User: The target is holo-[acyl-carrier-protein] synthase from Campylobacterota, possibly just one domain.

Target sequence: MKIGTDIVAISRIENSITKFGDVFLDKFLNPDEKKNVLKIESIAGLWASKEAISKALGCGIGKDLSFKDIIIFKDEKNAPHFRLEKKAQEKHQIKESSLSISHDGGFAIGVVVIIL

Starting 90-residue minibinder: VDKLKIAALPDFNALTVLDALSDGKTASEIDIDNYMDEEQFYEAVNGDEKLAEKQYKKVEKALKKILKKSGGDPKAFEKLADKKVDEMMQ

A model of the two together, with the target as the first chain:
């Protein structure tokens, strides 16, 4: 069982969006994720969640796992889940996972448990 | 070639390094090459391999210099990285 956590200042993400707009968003969000997110806090939550997933997998974001390899989506109850792109799933072999995303007080947090 | 896409590369890649420093990794534990997403560079230059390699090396060199100067301190790294990004946008 692996756990990953990440916390990010929403203002840090907002600053990058102010400077670069969609250019910044397109570096870490897939098209479906981008169209389903409306608020800066939620965008920061996706960042924190993808970082948390990379930490639980033990590699971090880089050559072995990119932000775009991770696809976050919501179920019919609006609860967050994720999957890996095919090649990343073959490499990392996730069996089960649970993801939680929250924001408050100017910060966003992602928490993930992964069963390998 | 989209200059805004190129200017965003050091900002984006600095954030991944900053996250590692904020988690308590030391400067010696961080290999900048492991925190950079090479595909982002090809996308920024519409698949121009020569330009992508040039930009990759420029960002890698800049982040290595900033990491060393920061001494591995997250606040110092962030300040130096933001200064570098602002310079590139001028």
């Amino acid at each position: 069982m692996k756990i990953g956590t990440d916390i990010v200042a929403i203002s840090r993400i907002e600053n990058s969006i102010t400077k670069f707009g969609d250019v910044f968003l397109d570096k870490f969000l897939n098209p479906d994720e981008k169209k389903n997110v409306l608020k800066i806090e939620s965008i920061a939550g996706l960042w924190a969640s993808k970082e948390a997933i990379s930490k639980a997998l033990g590699c971090g974001i880089g050559k072995d796992l990119s932000f775009k390899d991770i696809i976050i989506f919501k179920d019919e109850k609006n609860a967050p889940h994720f999957r890996l792109e095919k090649k990343a799933q073959e490499k990392h072999q996730i069996k089960e996972s649970s993801l939680s995303i929250s924001h408050d007080g100017g910060f966003a947090i992602g928490v993930v448990v992964i069963i390998l | 070639v989209d200059k805004l896409k190129i200017a965003a590369l050091p900002d984006f890649n600095a954030l991944t390094v900053l996250d590692a420093l904020s988690d308590g990794k030391t400067a010696s534990e961080i290999d900048i090459d492991n925190y950079m997403d090479e595909e982002q560079f090809y996308e920024a230059v519409n698949g121009d391999e020569k330009l992508a390699e040039k930009q990759y090396k420029k960002v890698e060199k800049a982040l290595k210099k900033i990491l060393k100067k920061s001494g591995g301190d997250p606040k110092a790294f962030e300040k130096l990285a933001d200064k570098k990004v602002d310079e590139m946008m001028q």

What site does it occupy?

Model: The binder's first helix covers a hydrophobic patch formed by target F20, F24, W47, I61 and F67, while its fourth helix meets target R12 and K19. All structures and binding outcomes here are computed, with no experiment behind them.

User: Can a binder with E to P at position 78 and D to V at position 86 out-bind the start?

Model: No, it is predicted to fall short. These fourth-helix acids lose their salt bridges to target R12 and K19, respectively, and proline may disturb the helix. Binder D11 and D82 pick up target K19, apparently without compensating.

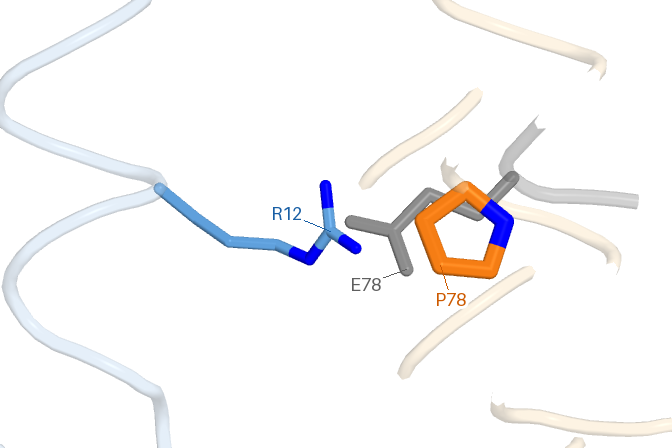
E to P at binder position 78 beside target R12, with the old side chain gray, the new orange and target residues blue. Only one of the repeated predictions is pictured each time, with dashes for its possible hydrogen bonds; the description keeps to bonds found in a majority of the models.

User: What do T to V at position 16 and D to N at position 37 do to binding?

Model: They greatly strengthen predicted binding, making this design the incumbent, the base for further edits. In the first helix, valine keeps target I61 and trades F67 for W47, plausibly suiting these nonpolar neighbors better than threonine's hydroxyl. The loop asparagine gains a hydrogen bond to target G62's backbone. Either edit could be responsible.

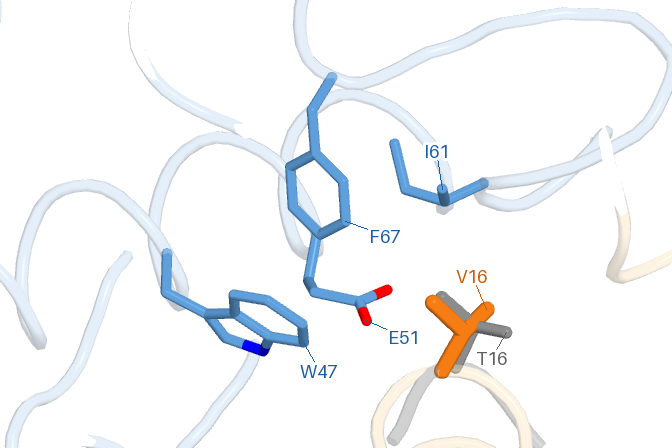
T to V at position 16, with target W47, E51, I61 and F67.

User: Is binding enhanced by V to T at position 16 and N to E at position 34?

Model: No, predicted binding is sharply diminished. Threonine exchanges target W47 and I61 for F67, and binder loop position 34 loses its backbone hydrogen bond with target K63.

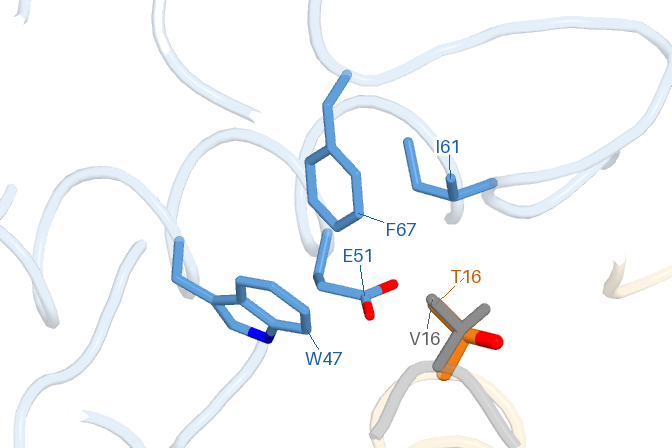
V to T at position 16, with target W47, E51, I61 and F67.

User: Can a design with A to W at position 8 and F to W at position 12 out-bind the incumbent?

Model: No, it is predicted to fall far short. Binder A8 rests on target F20, and binder F12 on target F24, K27, W47 and F67. Two tryptophans may crowd this face, but the design cannot be placed reliably.

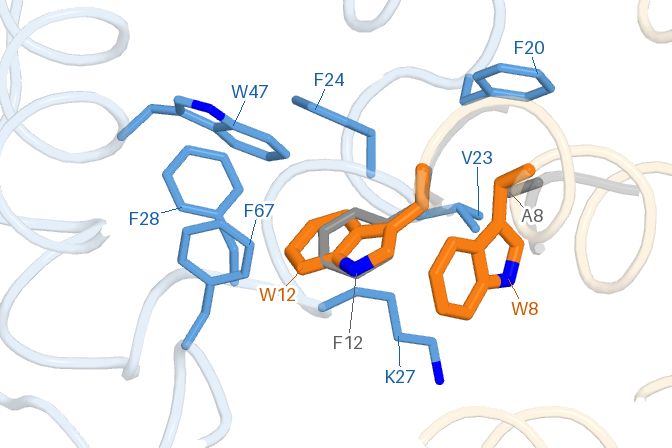
A to W at position 8 and F to W at position 12, with target residues including F20, F24 and W47.

User: What do D to Y at position 19 and D to Y at position 33 do?

Model: They greatly weaken predicted binding. Binder D33 only grazes target K63, but binder D19 forms a salt bridge with target K55, despite nearby target acids D6 and E51. Losing that charge may matter, though the new binding geometry is uncertain.

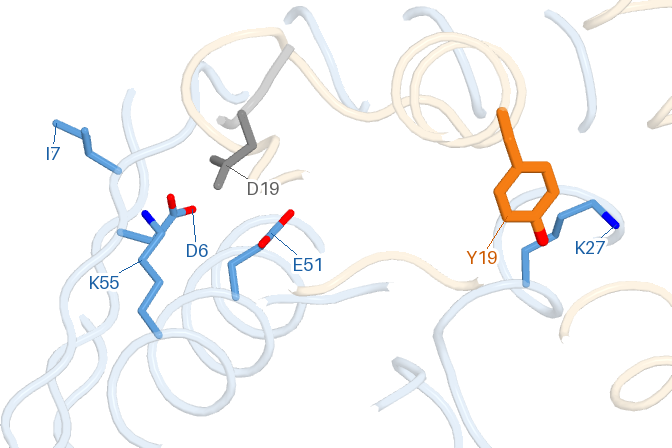
D to Y at position 19, overlaid on the incumbent's pose, with target residues including D6, E51 and K55.

User: Is binding enhanced by A to G at position 7 and V to F at position 16?

Model: No, modelled binding drops steeply. Phenylalanine adds target F67 to its neighbors, but binder D19 and Q40 stop resting against target E51 and K27. The ring may be too large, and glycine, still skimming target F20, may loosen the helix.

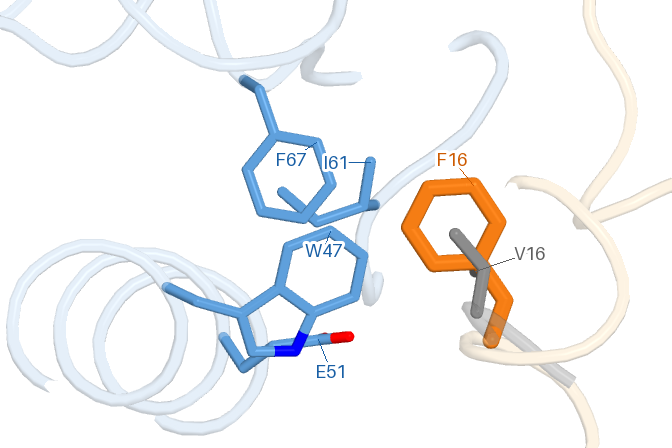
V to F at position 16, with target W47, E51, I61 and F67.

User: Can N to D at position 34 with M to L at position 89 beat the incumbent?

Model: Yes, this design is predicted to bind better and becomes the incumbent. Aspartate keeps the backbone hydrogen bond with target K63 and adds a salt bridge to it. The fourth-helix leucine reaches target K19 as well as F20, and binder A7 settles against target F20. Their separate contributions are unknown.

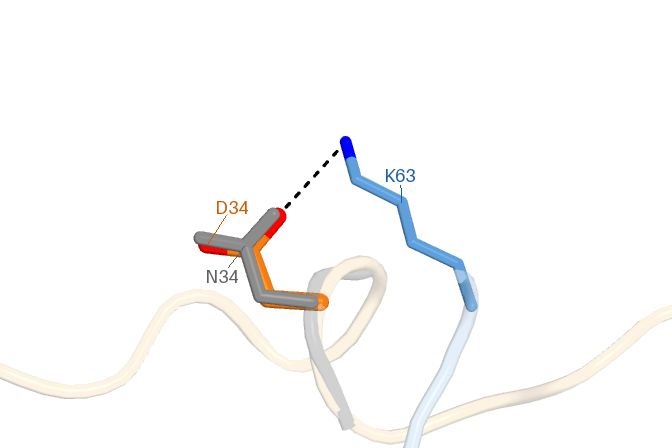
N to D at position 34, with target K63.

User: What do A to I at position 7 and L to W at position 18 do?

Model: They weaken predicted binding. These first-helix positions still meet target F20 and R12, respectively, so the contacts do not explain the decline.

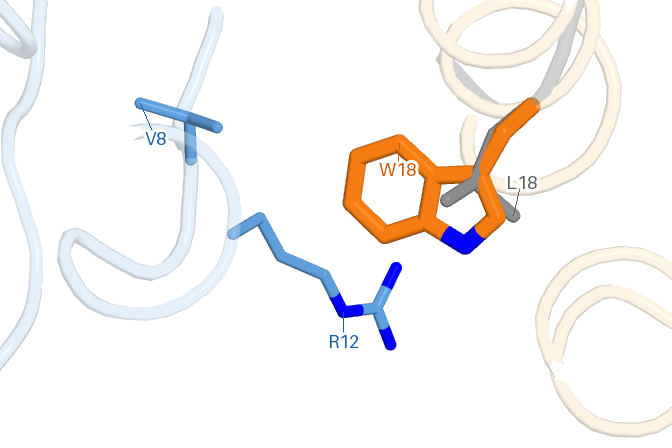
L to W at position 18, with target V8 and R12.

User: Is binding enhanced by D to N at position 82 and L to F at position 89?

Model: No, it is predicted to diminish. Neutral asparagine gives up a salt bridge with target K19. Phenylalanine keeps target F20 but also loses K19, suggesting that holding this lysine helps.

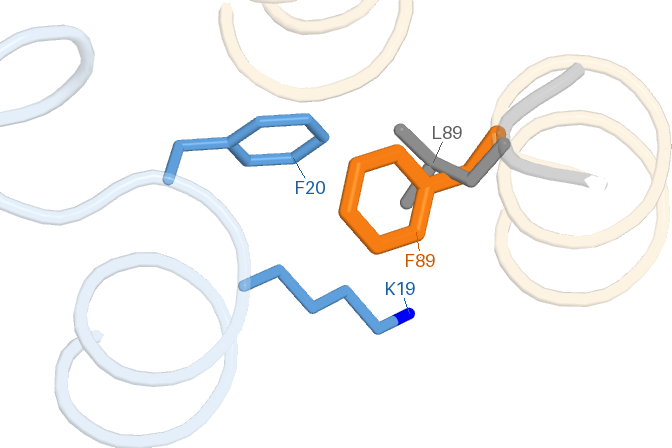
L to F at position 89, with target K19 and F20.

User: Can D to T at position 11 with L to M at position 18 beat the incumbent?

Model: No, predicted binding falls far short. Threonine stays against target F20 but lacks aspartate's hydrogen bond to target S16, a possible cause. Methionine retains target R12, while binder A7 and L89 lose target F20 and K19, respectively.

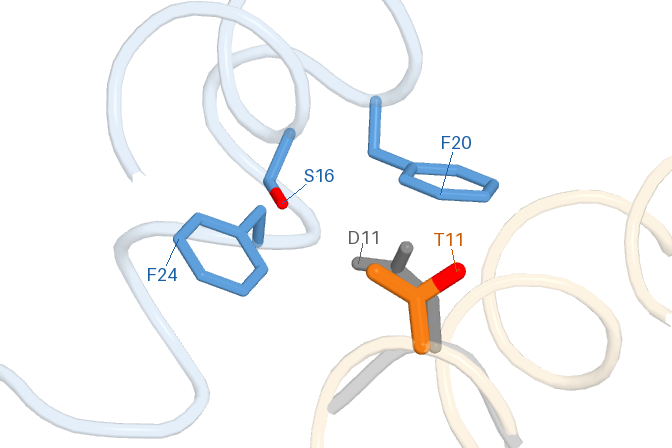
D to T at position 11, with target S16, F20 and F24.

User: What do D to Y at position 11 and D to Q at position 23 do?

Model: They greatly weaken computed binding. Tyrosine preserves the hydrogen bond to target S16 and packs more widely, but glutamine cannot keep the salt bridge with target K55. Binder V16 also loses target W47, perhaps because the helix shifts.

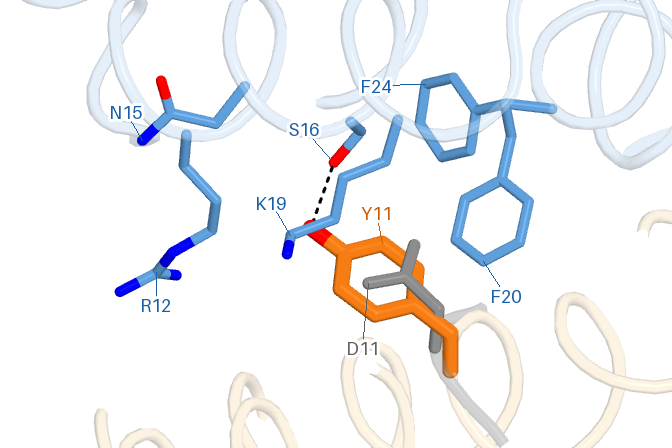
D to Y at position 11, with target residues including S16, K19 and F20.

User: Is binding enhanced by L to Y at position 18 and M to L at position 36?

Model: No, expected binding is diminished. Tyrosine still meets target R12, but loop position 36 loses its backbone hydrogen bond with target K63, and binder Q40 loses its bond to target K27's backbone. The loop may sit differently.

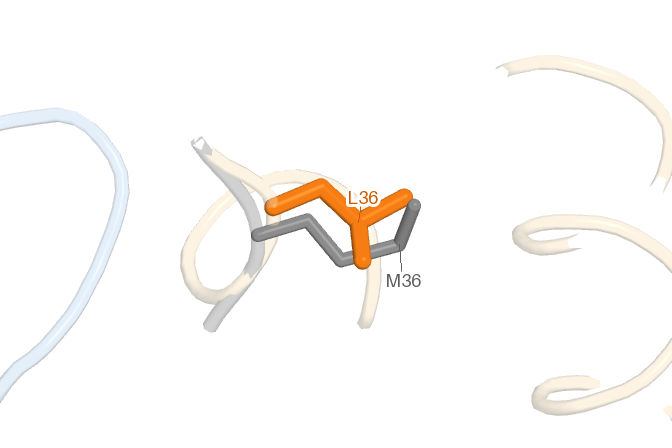
M to L at position 36, with no target residue near enough to draw.

User: Can L to Y at position 9 with F to L at position 12 beat the incumbent?

Model: No, it falls far short in prediction. Tyrosine makes fuller contact with target K27, but leucine loses target F24, suggesting that it underfills the aromatic patch. Binder L4 and L18 also lose target V23 and R12.

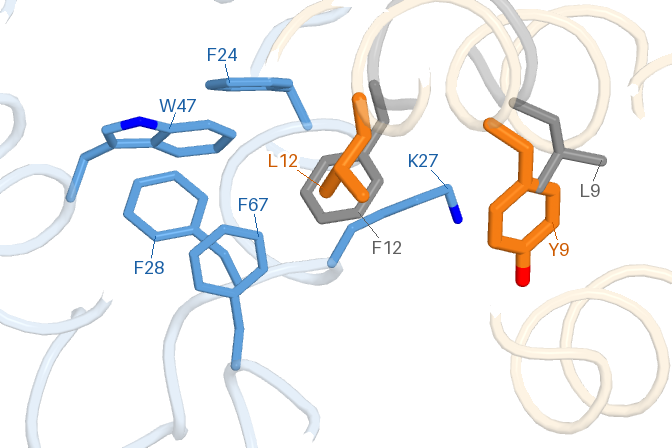
L to Y at position 9 and F to L at position 12, with target residues including F24 and K27.

User: What do F to W at position 12 and Y to L at position 35 do?

Model: They weaken predicted binding severely. Tryptophan adds target F28, but binder V16 loses target W47 and I61, as though the larger ring props the helix away. Position 35 only brushes the target either way.

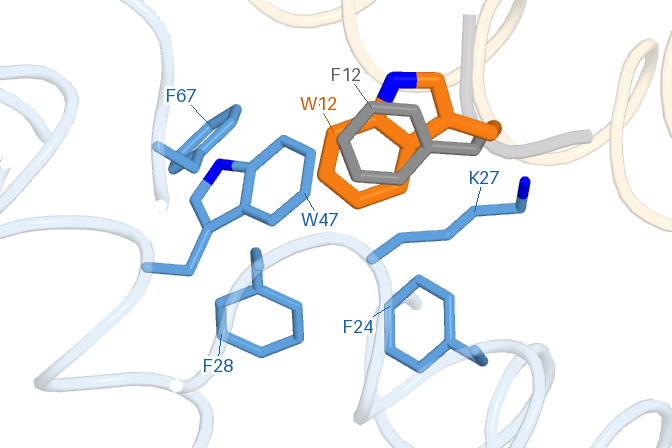
F to W at position 12, with target F24, K27, F28, W47 and F67.

User: Is binding enhanced by L to Y at position 4 and A to Y at position 8?

Model: No, modelled binding is greatly diminished. Binder Y8 adds target V23 and a hydrogen bond to target K27, but position 4 largely releases target F20 and V23. Both rings together may fit poorly.

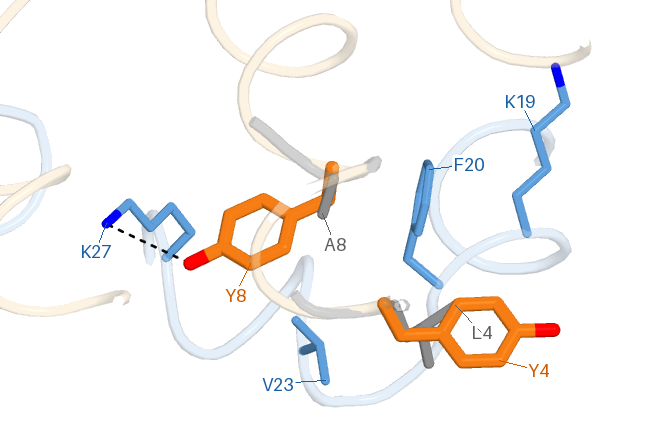
L to Y at position 4 and A to Y at position 8, with target K19, F20, V23 and K27.

User: Can D to N at position 33 with N to S at position 37 beat the incumbent?

Model: No, predicted binding falls short. Neither new residue holds the target steadily. The hydrogen bond to target G62 disappears, perhaps because serine is shorter, as does binder M36's backbone bond with target K63.

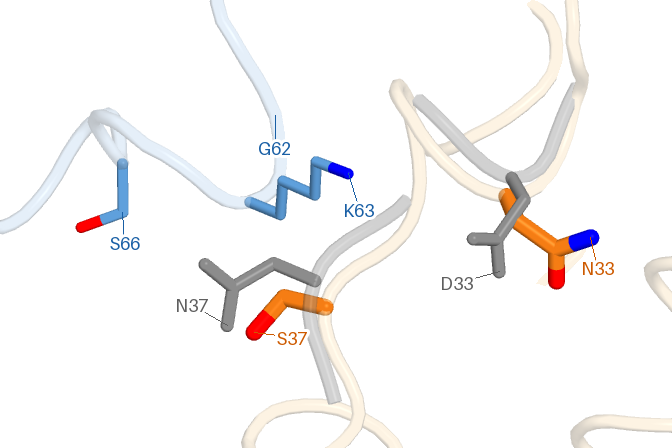
D to N at position 33 and N to S at position 37, with target G62, K63 and S66.

User: What do F to L at position 12 and N to G at position 13 do?

Model: They greatly weaken predicted binding. Leucine again loses target F24. Position 13 has no lasting target contact either way, though glycine could destabilize the helix.

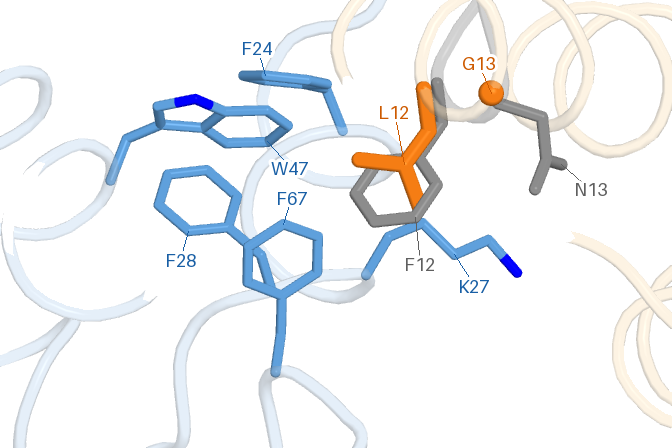
F to L at position 12 and N to G at position 13, with target residues including F24, W47 and F67.

User: Which design is best overall, and what does this target want?

Model: The best carries T to V at position 16, N to D at position 34, D to N at position 37 and M to L at position 89. It is predicted to bind far better than the start, with a confidently modelled interface.

Final sequence: VDKLKIAALPDFNALVVLDALSDGKTASEIDIDDYMNEEQFYEAVNGDEKLAEKQYKKVEKALKKILKKSGGDPKAFEKLADKKVDEMLQ

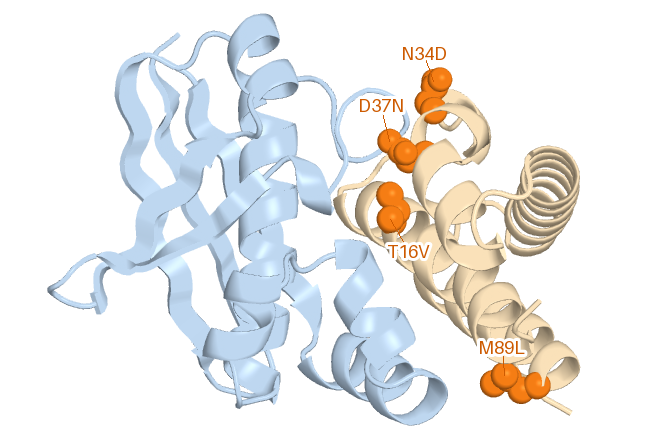
The final complex, with the target pale blue, the binder pale orange and side chains changed from the start as orange spheres.

Because the edits come in pairs, individual preferences are inferences. The predictions favor a snug hydrophobic first helix: L4 and small A7 and A8 against target F20, with binder F12, L15 and V16 around target W47. Binder L89 also covers target F20.

Around that core, they favor acids facing target lysines: binder D19 and D23 for K55, D34 for K63, and D82 and D86 for K19. They also favor hydrogen bonds from binder D11 to target S16, binder N37 to target G62, and the backbone of binder positions 34 and 36 to target K63.

They disfavor adding bulky aromatics or glycine to the first helix, resizing binder F12, and giving up those polar pairings, even when new contacts appear elsewhere.